The surface of Thermus cytochrome c-552 that the binder covered in the models consisted of a helical stretch near the start of the chain and several neighboring loops. It mixed aromatic, aliphatic and proline side chains with serines, amides and a few basic residues. No experimental measurements were used, and every structure and binding effect described here was a computational prediction.

Target sequence: MVRKRLMVGALLALGFWGVALAQDGAKLYSQYCSSCHQPTGLGIPNAFPALKGLDKLAQTDEGRVYLIRVVLFGLQGPLKVGNATYNGLMPGFGRQLSDAQVAALLNHVLSSFGNKNPKPITPEEVKKVRAKPVKPQDVAKGRP

Starting binder sequence: QSEEELMEQAFRFKLQSFLNRLREIIEKHGADSPEGREKIAFLIEQFIIMEKIFSQKFKQVLQQ

The two are predicted to dock like this:
């Protein structure tokens, strides 16, 4: 068999531990995020922003609240990401995802794509943010 | 790869993900159970919203 096939098979087998812990986050990313932000997290130029650098937002309470709001409620409106401006339009997933699932999804993003967030998002943080709904336009305006 | 080709590939991936998720819901809950119907309805709602988003972004990419 070609080495590529063995490498793919080995990655799946070696990922048993990671699949048990990160599978909820990685699987949720594949289900809800990957079609836009791509499996690589690089997005698509001028359409969907890359996910690199979000760990900097997670260093403050305001940035963590913003990231949770984006996943729960979505965002709509202009966004400046680096030197690029996007017409932000992202659906919210709060109706499909539990507090633990939102935390797992965000922690996957915040530990992937060049992100290294040392303080995981907790389900309790998600619960507090969910209790105070925000319109997608106000989520976009509130980006720190 | 051009931005147009990337958008087309992303749409095909979105469609395949939708079909896979639909199959999983039907296998786990059945199409006619209350849980199955609710999950399928929501999946379709999200697919329609995402189609609108992709259409808007695809137009933006073509107009550059």
């Amino acid at each position: 068999m070609v080495r590529k096939r063995l490498m793919v098979g080995a990655l799946l087998a070696l990922g048993f531990w990671g699949v048990a812990l990160a599978q909820d986050g990685a699987k949720l990313y594949s289900q809800y995020c990957s079609s836009c932000h791509q499996p690589t997290g690089l997005g698509i130029p001028n359409a969907f922003p890359a996910l690199k650098g979000l760990d900097k937002l997670a260093q403050t309470d305001e940035g963590r609240v913003y990231l949770i709001r984006v996943v729960l409620f979505g965002l709509q409106g202009p966004l400046k990401v680096g030197n690029a401006t996007y017409n932000g339009l992202m659906p919210g997933f709060g109706r499909q995802l539990s507090d633990a699932q939102v935390a797992a999804l965000l922690n996957h993003v915040l530990s992937s794509f060049g992100n290294k967030n040392p303080k995981p998002i907790t389900p309790e943080e998600v619960k507090k943010v969910r209790a105070k709904p925000v319109k997608p336009q106000d989520v976009a305006k509130g980006r720190p | 790869q051009s931005e147009e080709e990337l958008m087309e590939q992303a749409f095909r991936f979105k469609l395949q993900s939708f079909l896979n998720r639909l199959r999983e819901i039907i296998e786990k809950h059945g199409a006619d159970s209350p849980e199955g119907r609710e999950k399928i309805a929501f999946l379709i709602e999200q697919f329609i919203i995402m189609e609108k988003i992709f259409s808007q972004k695809f137009k933006q990419v073509l107009q550059q």

The starting design was a 64-residue minibinder with two helices, and it could not be placed on the target with confidence. Each variant introduced one mutation into the best design so far, called the incumbent, and was compared with it.

Phe13Leu, in the binder's first helix, was predicted to leave binding about the same. The mutation exchanged an aromatic ring for a smaller, branched side chain while keeping the position hydrophobic. Neither design had a reliable placement on the target, so no contacts could be compared, and the starting design remained the incumbent.

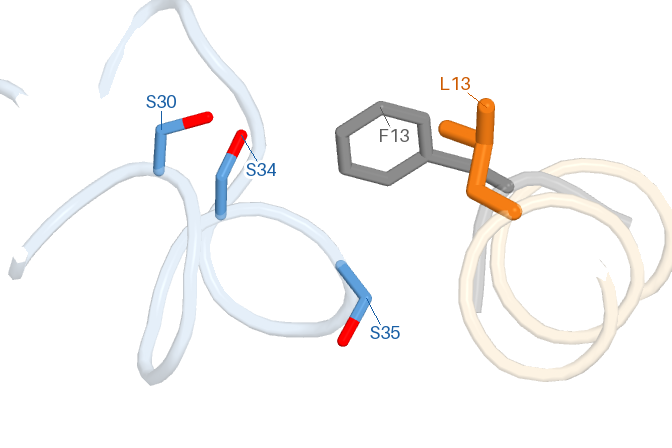
Phe13Leu is shown with the old side chain in gray, the new one in orange, and target residues Ser30, Ser34 and Ser35 in blue. Throughout, dashed lines are the polar contacts of just the one model drawn; some don't hold up in repeat predictions, and the text doesn't count them.

Glu3Lys, near the beginning of the first helix, performed about as well as the incumbent in silico. It replaced a negative charge with a positive one, but the binder's position was uncertain with either residue, and the mutation was not kept.

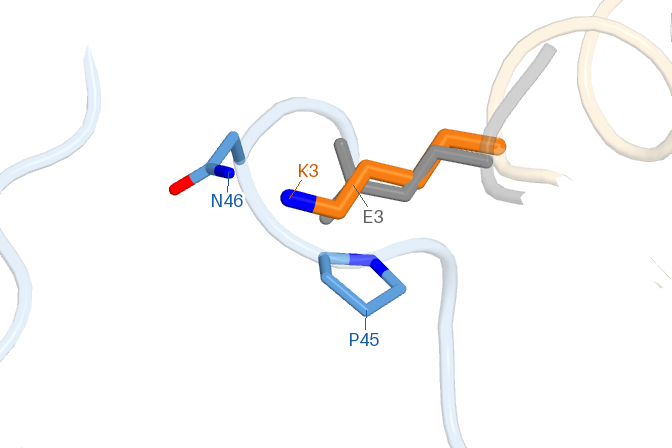
Glu3Lys is shown with target residues Pro45 and Asn46.

Glu24Asp, toward the other end of the first helix, was neither favored nor disfavored by the calculation. Aspartate preserved the negative charge on a side chain shorter by one methylene group. Neither acid could be assigned a dependable partner on the target, and the incumbent was unchanged.

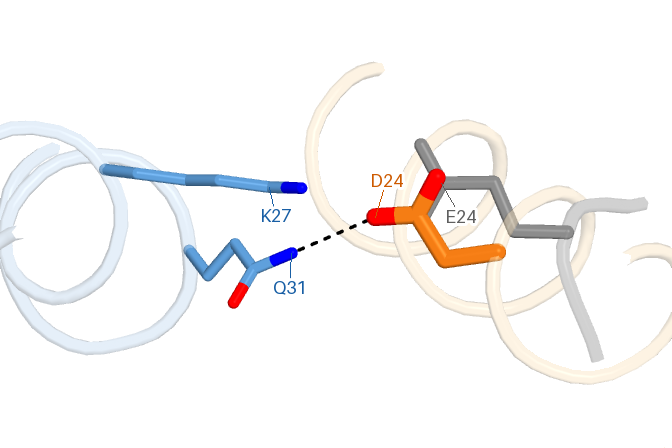
Glu24Asp is shown with target residues Lys27 and Gln31.

Glu3Phe made no appreciable difference to predicted binding. An aromatic ring at this first-helix position left the binding mode as unresolved as glutamate and lysine had. In the starting background, therefore, acidic, basic and aromatic side chains fared alike here, and glutamate stayed.

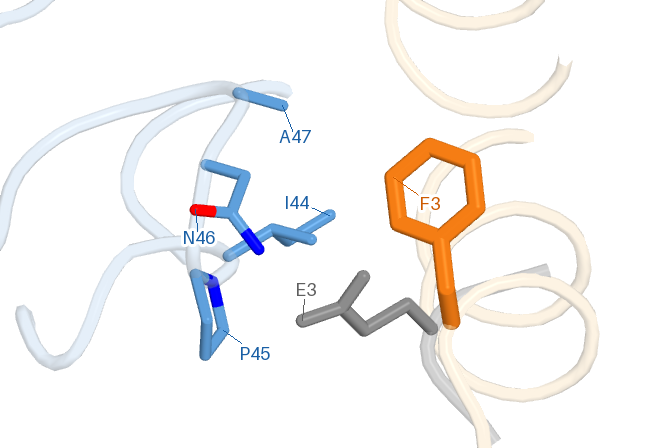
Glu3Phe is shown with target residues Ile44, Pro45, Asn46 and Ala47.

Phe54Ala, in the second helix, was predicted to impair binding and was discarded. The mutation reduced a large aromatic side chain to a methyl group. Neither complex was modelled reliably enough to identify a lost contact, although the result suggested that the ring supplied useful hydrophobic surface, either to the target or to the binder's own fold.

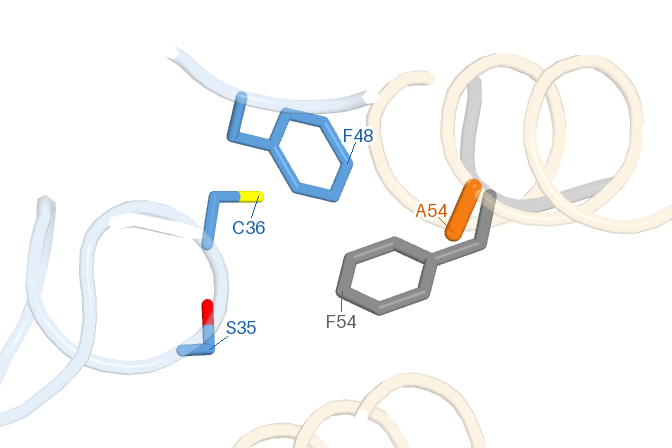
Phe54Ala is shown with target residues Ser35, Cys36 and Phe48.

The Lys14Gln variant, altered in the middle of the first helix, was predicted to bind about as well as the incumbent. Glutamine removed a positive charge while retaining a fairly long polar side chain. The binder still lacked a well-defined position on the target, and the mutation was not carried forward.

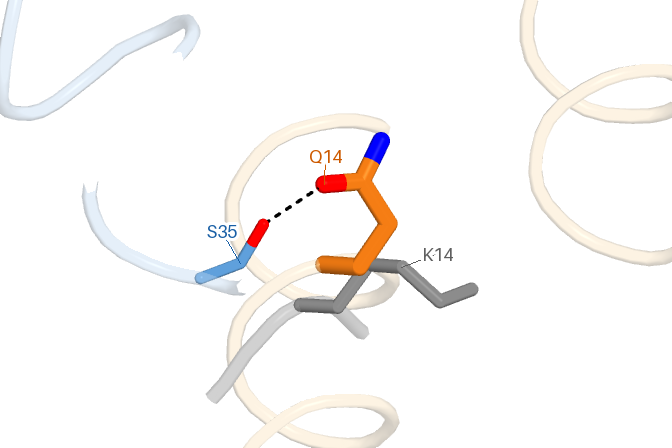
Lys14Gln is shown with target residue Ser35.

Met7Phe, in the first helix, came out roughly level with the incumbent in silico. No contacts could be trusted for the methionine, whereas the new ring lay against target Ile44, Ala47 and Phe48. These nonpolar loop residues were chemically suitable partners for phenylalanine, but the contacts did not explain why no advantage followed. The starting design remained the incumbent.

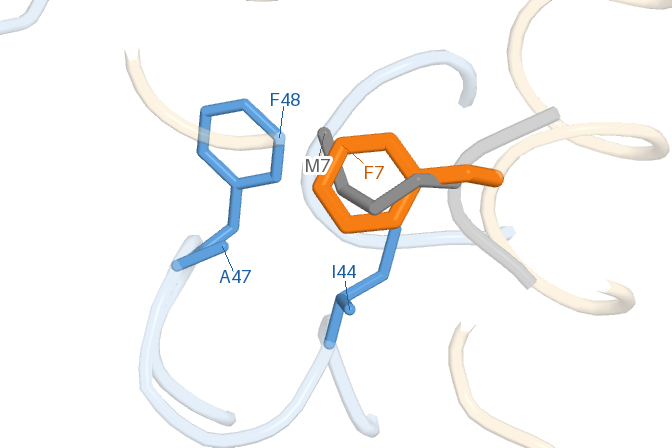
Met7Phe is shown with target residues Ile44, Ala47 and Phe48.

Ile53Trp, in the second helix, was disfavored by the calculation and was dropped. It put a bulky indole in place of a compact, branched aliphatic group. The larger residue may have been difficult to accommodate, but with both placements uncertain, no particular clash could be established.

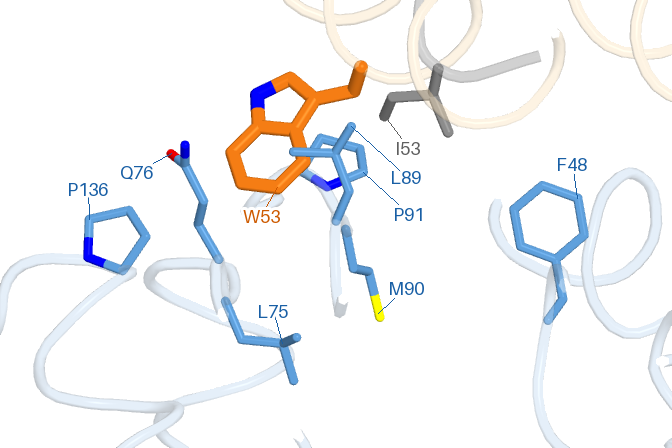
Ile53Trp is shown with target residues including Phe48, Leu89, Met90 and Pro91.

Ile53Gly underperformed the incumbent in silico and was not retained. Glycine removed the side chain altogether, and it generally makes helices less stable. Again there were no reliable contacts to compare. Taken with the tryptophan result, this suggested that binder position 53 suited a hydrophobic residue of intermediate size.

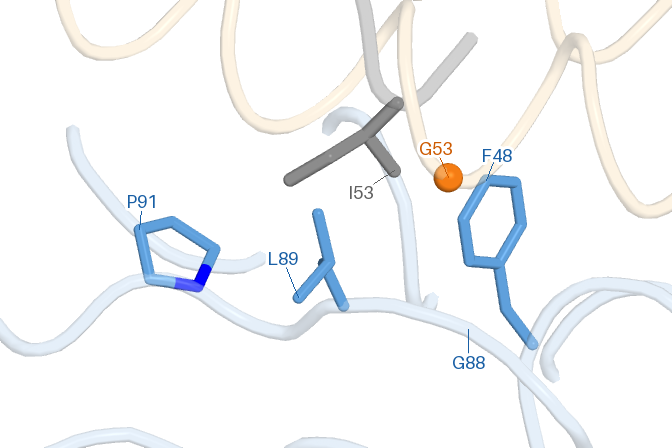
Ile53Gly is shown with target residues Phe48, Gly88, Leu89 and Pro91.

The Met7Asn variant was predicted to bind worse and was set aside. A flexible nonpolar side chain in the first helix became a short polar amide with a low preference for helices, and the binder's placement remained doubtful. Because phenylalanine had been tolerated, a reasonable inference was that this position preferred a hydrophobic, helix-compatible residue without needing methionine specifically.

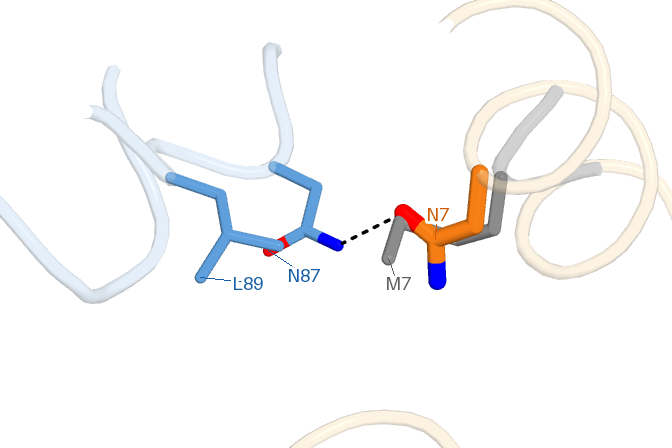
Met7Asn is shown with target residues Asn87 and Leu89, with the old binder superimposed on the new pose.

Phe42Leu, in the second helix, was predicted to improve binding. Whereas the starting design had no dependable placement, the variant settled onto the target with Leu42 against target Arg95. Arginine has a nonpolar stretch beneath its charged tip, which can offer leucine a packing surface. The smaller side chain may have fitted there more easily or helped the binder's helices sit together, but the contact alone could not distinguish these explanations. The Phe42Leu variant became the incumbent.

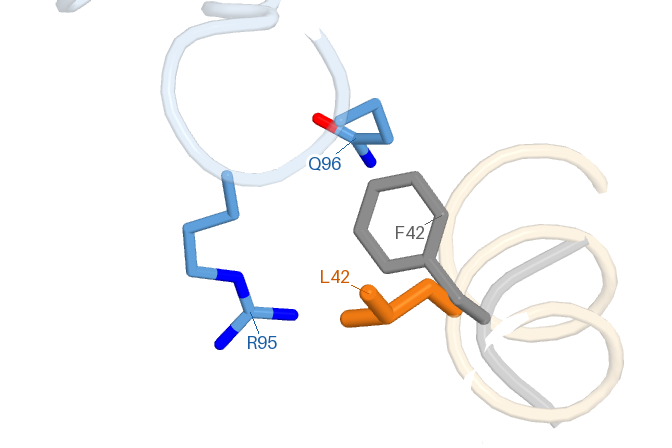
Phe42Leu is shown with target residues Arg95 and Gln96.

Ile49Glu, in the second helix of this new incumbent, left predicted binding essentially unchanged. Isoleucine had only grazed target Pro91, while glutamate rested more fully against it. The longer side chain may have reached the proline more readily, with any benefit offset by bringing a charge near a nonpolar ring. Isoleucine was retained.

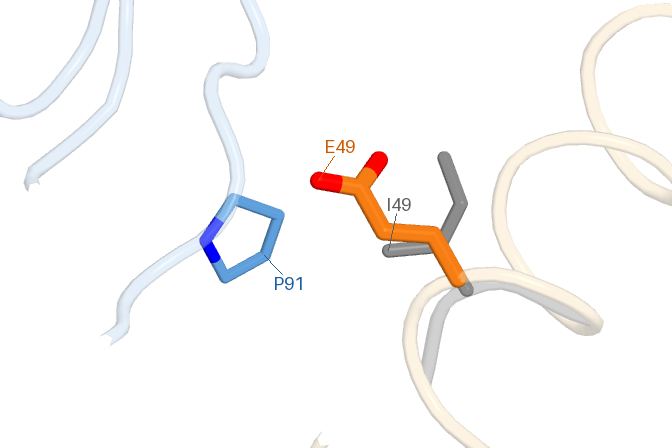
Ile49Glu is shown with target residue Pro91.

Gln60Glu, near the end of the second helix, performed on a par with the incumbent in silico. Glutamine had made marginal contact with target Asn46 and Asn87, and glutamate formed a hydrogen bond to Asn87. A carboxylate is a good acceptor for an asparagine amide, but competition from water may have left this bond with little net value. The mutation was not adopted.

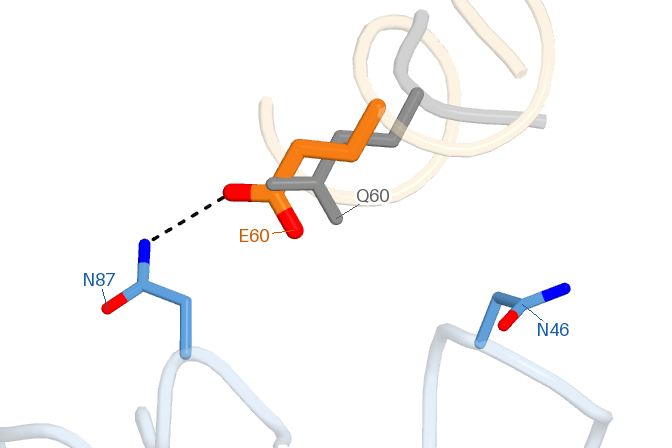
Gln60Glu is shown with target residues Asn46 and Asn87.

Phe13Leu, now made in the design carrying Leu42, was favored by the calculation. Phenylalanine at this first-helix position had rested against target Ser35, and leucine kept that contact while also reaching target Pro39. The branched side chain appeared to fit the local contour better than the flat ring. The same mutation had been neutral in the starting design, suggesting that its value depended on the binder already having a settled position. The incumbent now carried Phe13Leu and Phe42Leu.

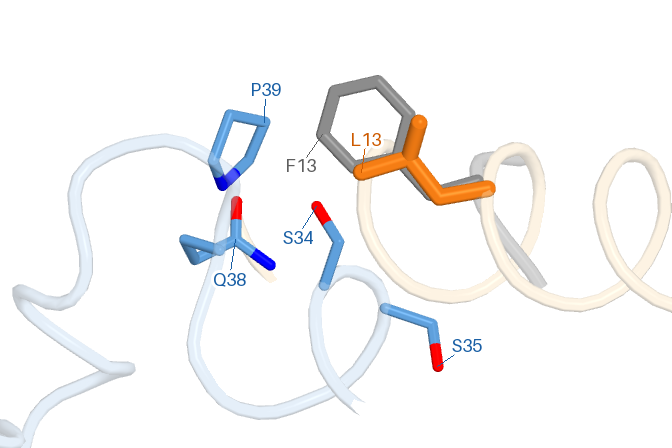
Phe13Leu is shown with target residues Ser34, Ser35, Gln38 and Pro39.

Glu51Thr, in the second helix, was predicted to impair binding. Neither residue touched the target consistently, and the contact changes lay elsewhere. Binder Gln9 lost its hydrogen bond to target Gln38, binder Arg21 lost contact with target Tyr32, and binder Phe54 no longer lay against target Ser35. In exchange, binder Lys14 met target Ser35 and binder Gln60 formed a hydrogen bond to the backbone of target Asn46. Threonine branches close to the backbone and suits helices less well than glutamate, so this or the loss of charge may have shifted how the binder sat. The incumbent kept Glu51.

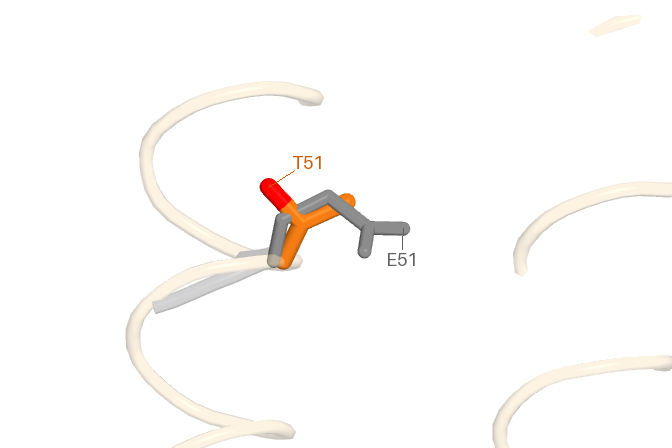
Glu51Thr is shown with no target residue near enough to be drawn.

Glu3Lys, made in the design carrying Leu13 and Leu42, outperformed the incumbent in silico. Glutamate had contacted target Pro45 and formed a hydrogen bond to target Asn46, whereas lysine had no persistent partner on the target. Elsewhere, binder Met7 lost its contacts with target Ile44 and Phe48, and binder Phe58 came to lie against target Ile44, Ala47 and Phe48. The benefit therefore seemed indirect: releasing the beginning of the first helix may have allowed the second helix to cover this nonpolar patch with an aromatic ring. Such a rearrangement would presumably require an established interface, consistent with the neutral results for both lysine and phenylalanine at position 3 of the starting design. The mutation was carried forward.

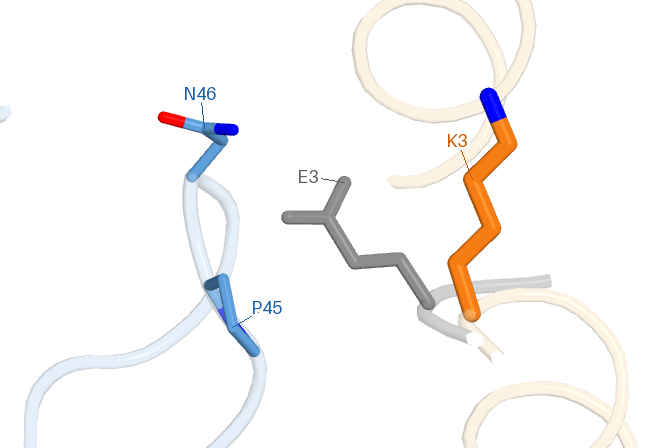
Glu3Lys, in the background of Leu13 and Leu42, is shown with target residues Pro45 and Asn46.

The best design overall combined Glu3Lys, Phe13Leu and Phe42Leu. It was predicted to bind far better than the starting design, and its interface was modelled with confidence.

Final binder sequence: QSKEELMEQAFRLKLQSFLNRLREIIEKHGADSPEGREKIALLIEQFIIMEKIFSQKFKQVLQQ

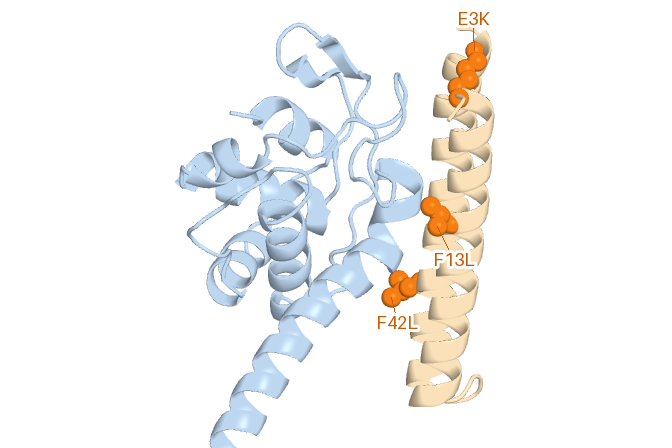
The whole final complex is shown with the target in pale blue, the binder in pale orange, and the side chains that differ from the start as orange spheres.

For this target, the predictions favored a binder whose second helix laid a row of hydrophobic side chains over the region around target Phe48 and Pro91. Binder Met50 met target Pro91, and binder Ile53 fitted against target Phe48, Leu89 and Pro91. Binder Phe54 covered target Ser35, Cys36 and Phe48, while binder Phe58 covered target Ile44, Ala47 and Phe48. Beside them, binder Lys57 lay along target Ala47 and Phe48 and formed hydrogen bonds to the backbone of target Ala47 and Asn87. Around this center, binder Leu6 contacted target Ile44 and binder Gln46 contacted target Phe93. Leucine was preferred to phenylalanine at binder position 42, next to target Arg95, and, once that change was present, at position 13, next to target Ser35 and Pro39.

The favored design also matched the target's polar residues with polar partners. Binder Gln9 formed a hydrogen bond to target Gln38, binder Ser17 bonded to the backbone of target Gln31, and binder Arg21 lay against target Gln31 and Tyr32. Acidic residues faced the basic ones, with salt bridges from binder Glu24 to target Lys27 and from binder Glu45 to target Arg95. These pairings appeared in the final model, but their individual contributions were not established.

The predictions argued against shrinking binder Phe54 to alanine, replacing Ile53 with tryptophan or glycine, placing asparagine at position 7, or placing threonine at position 51, even though that residue had no steady contact with the target. Added contacts at binder positions 49 and 60 brought no predicted gain. Overall, the calculation favored medium-sized aliphatic side chains at binder positions 13, 42 and 53, aromatic rings at 54 and 58, and, once the interface had formed, lysine in place of glutamate at position 3, even at the cost of a hydrogen bond.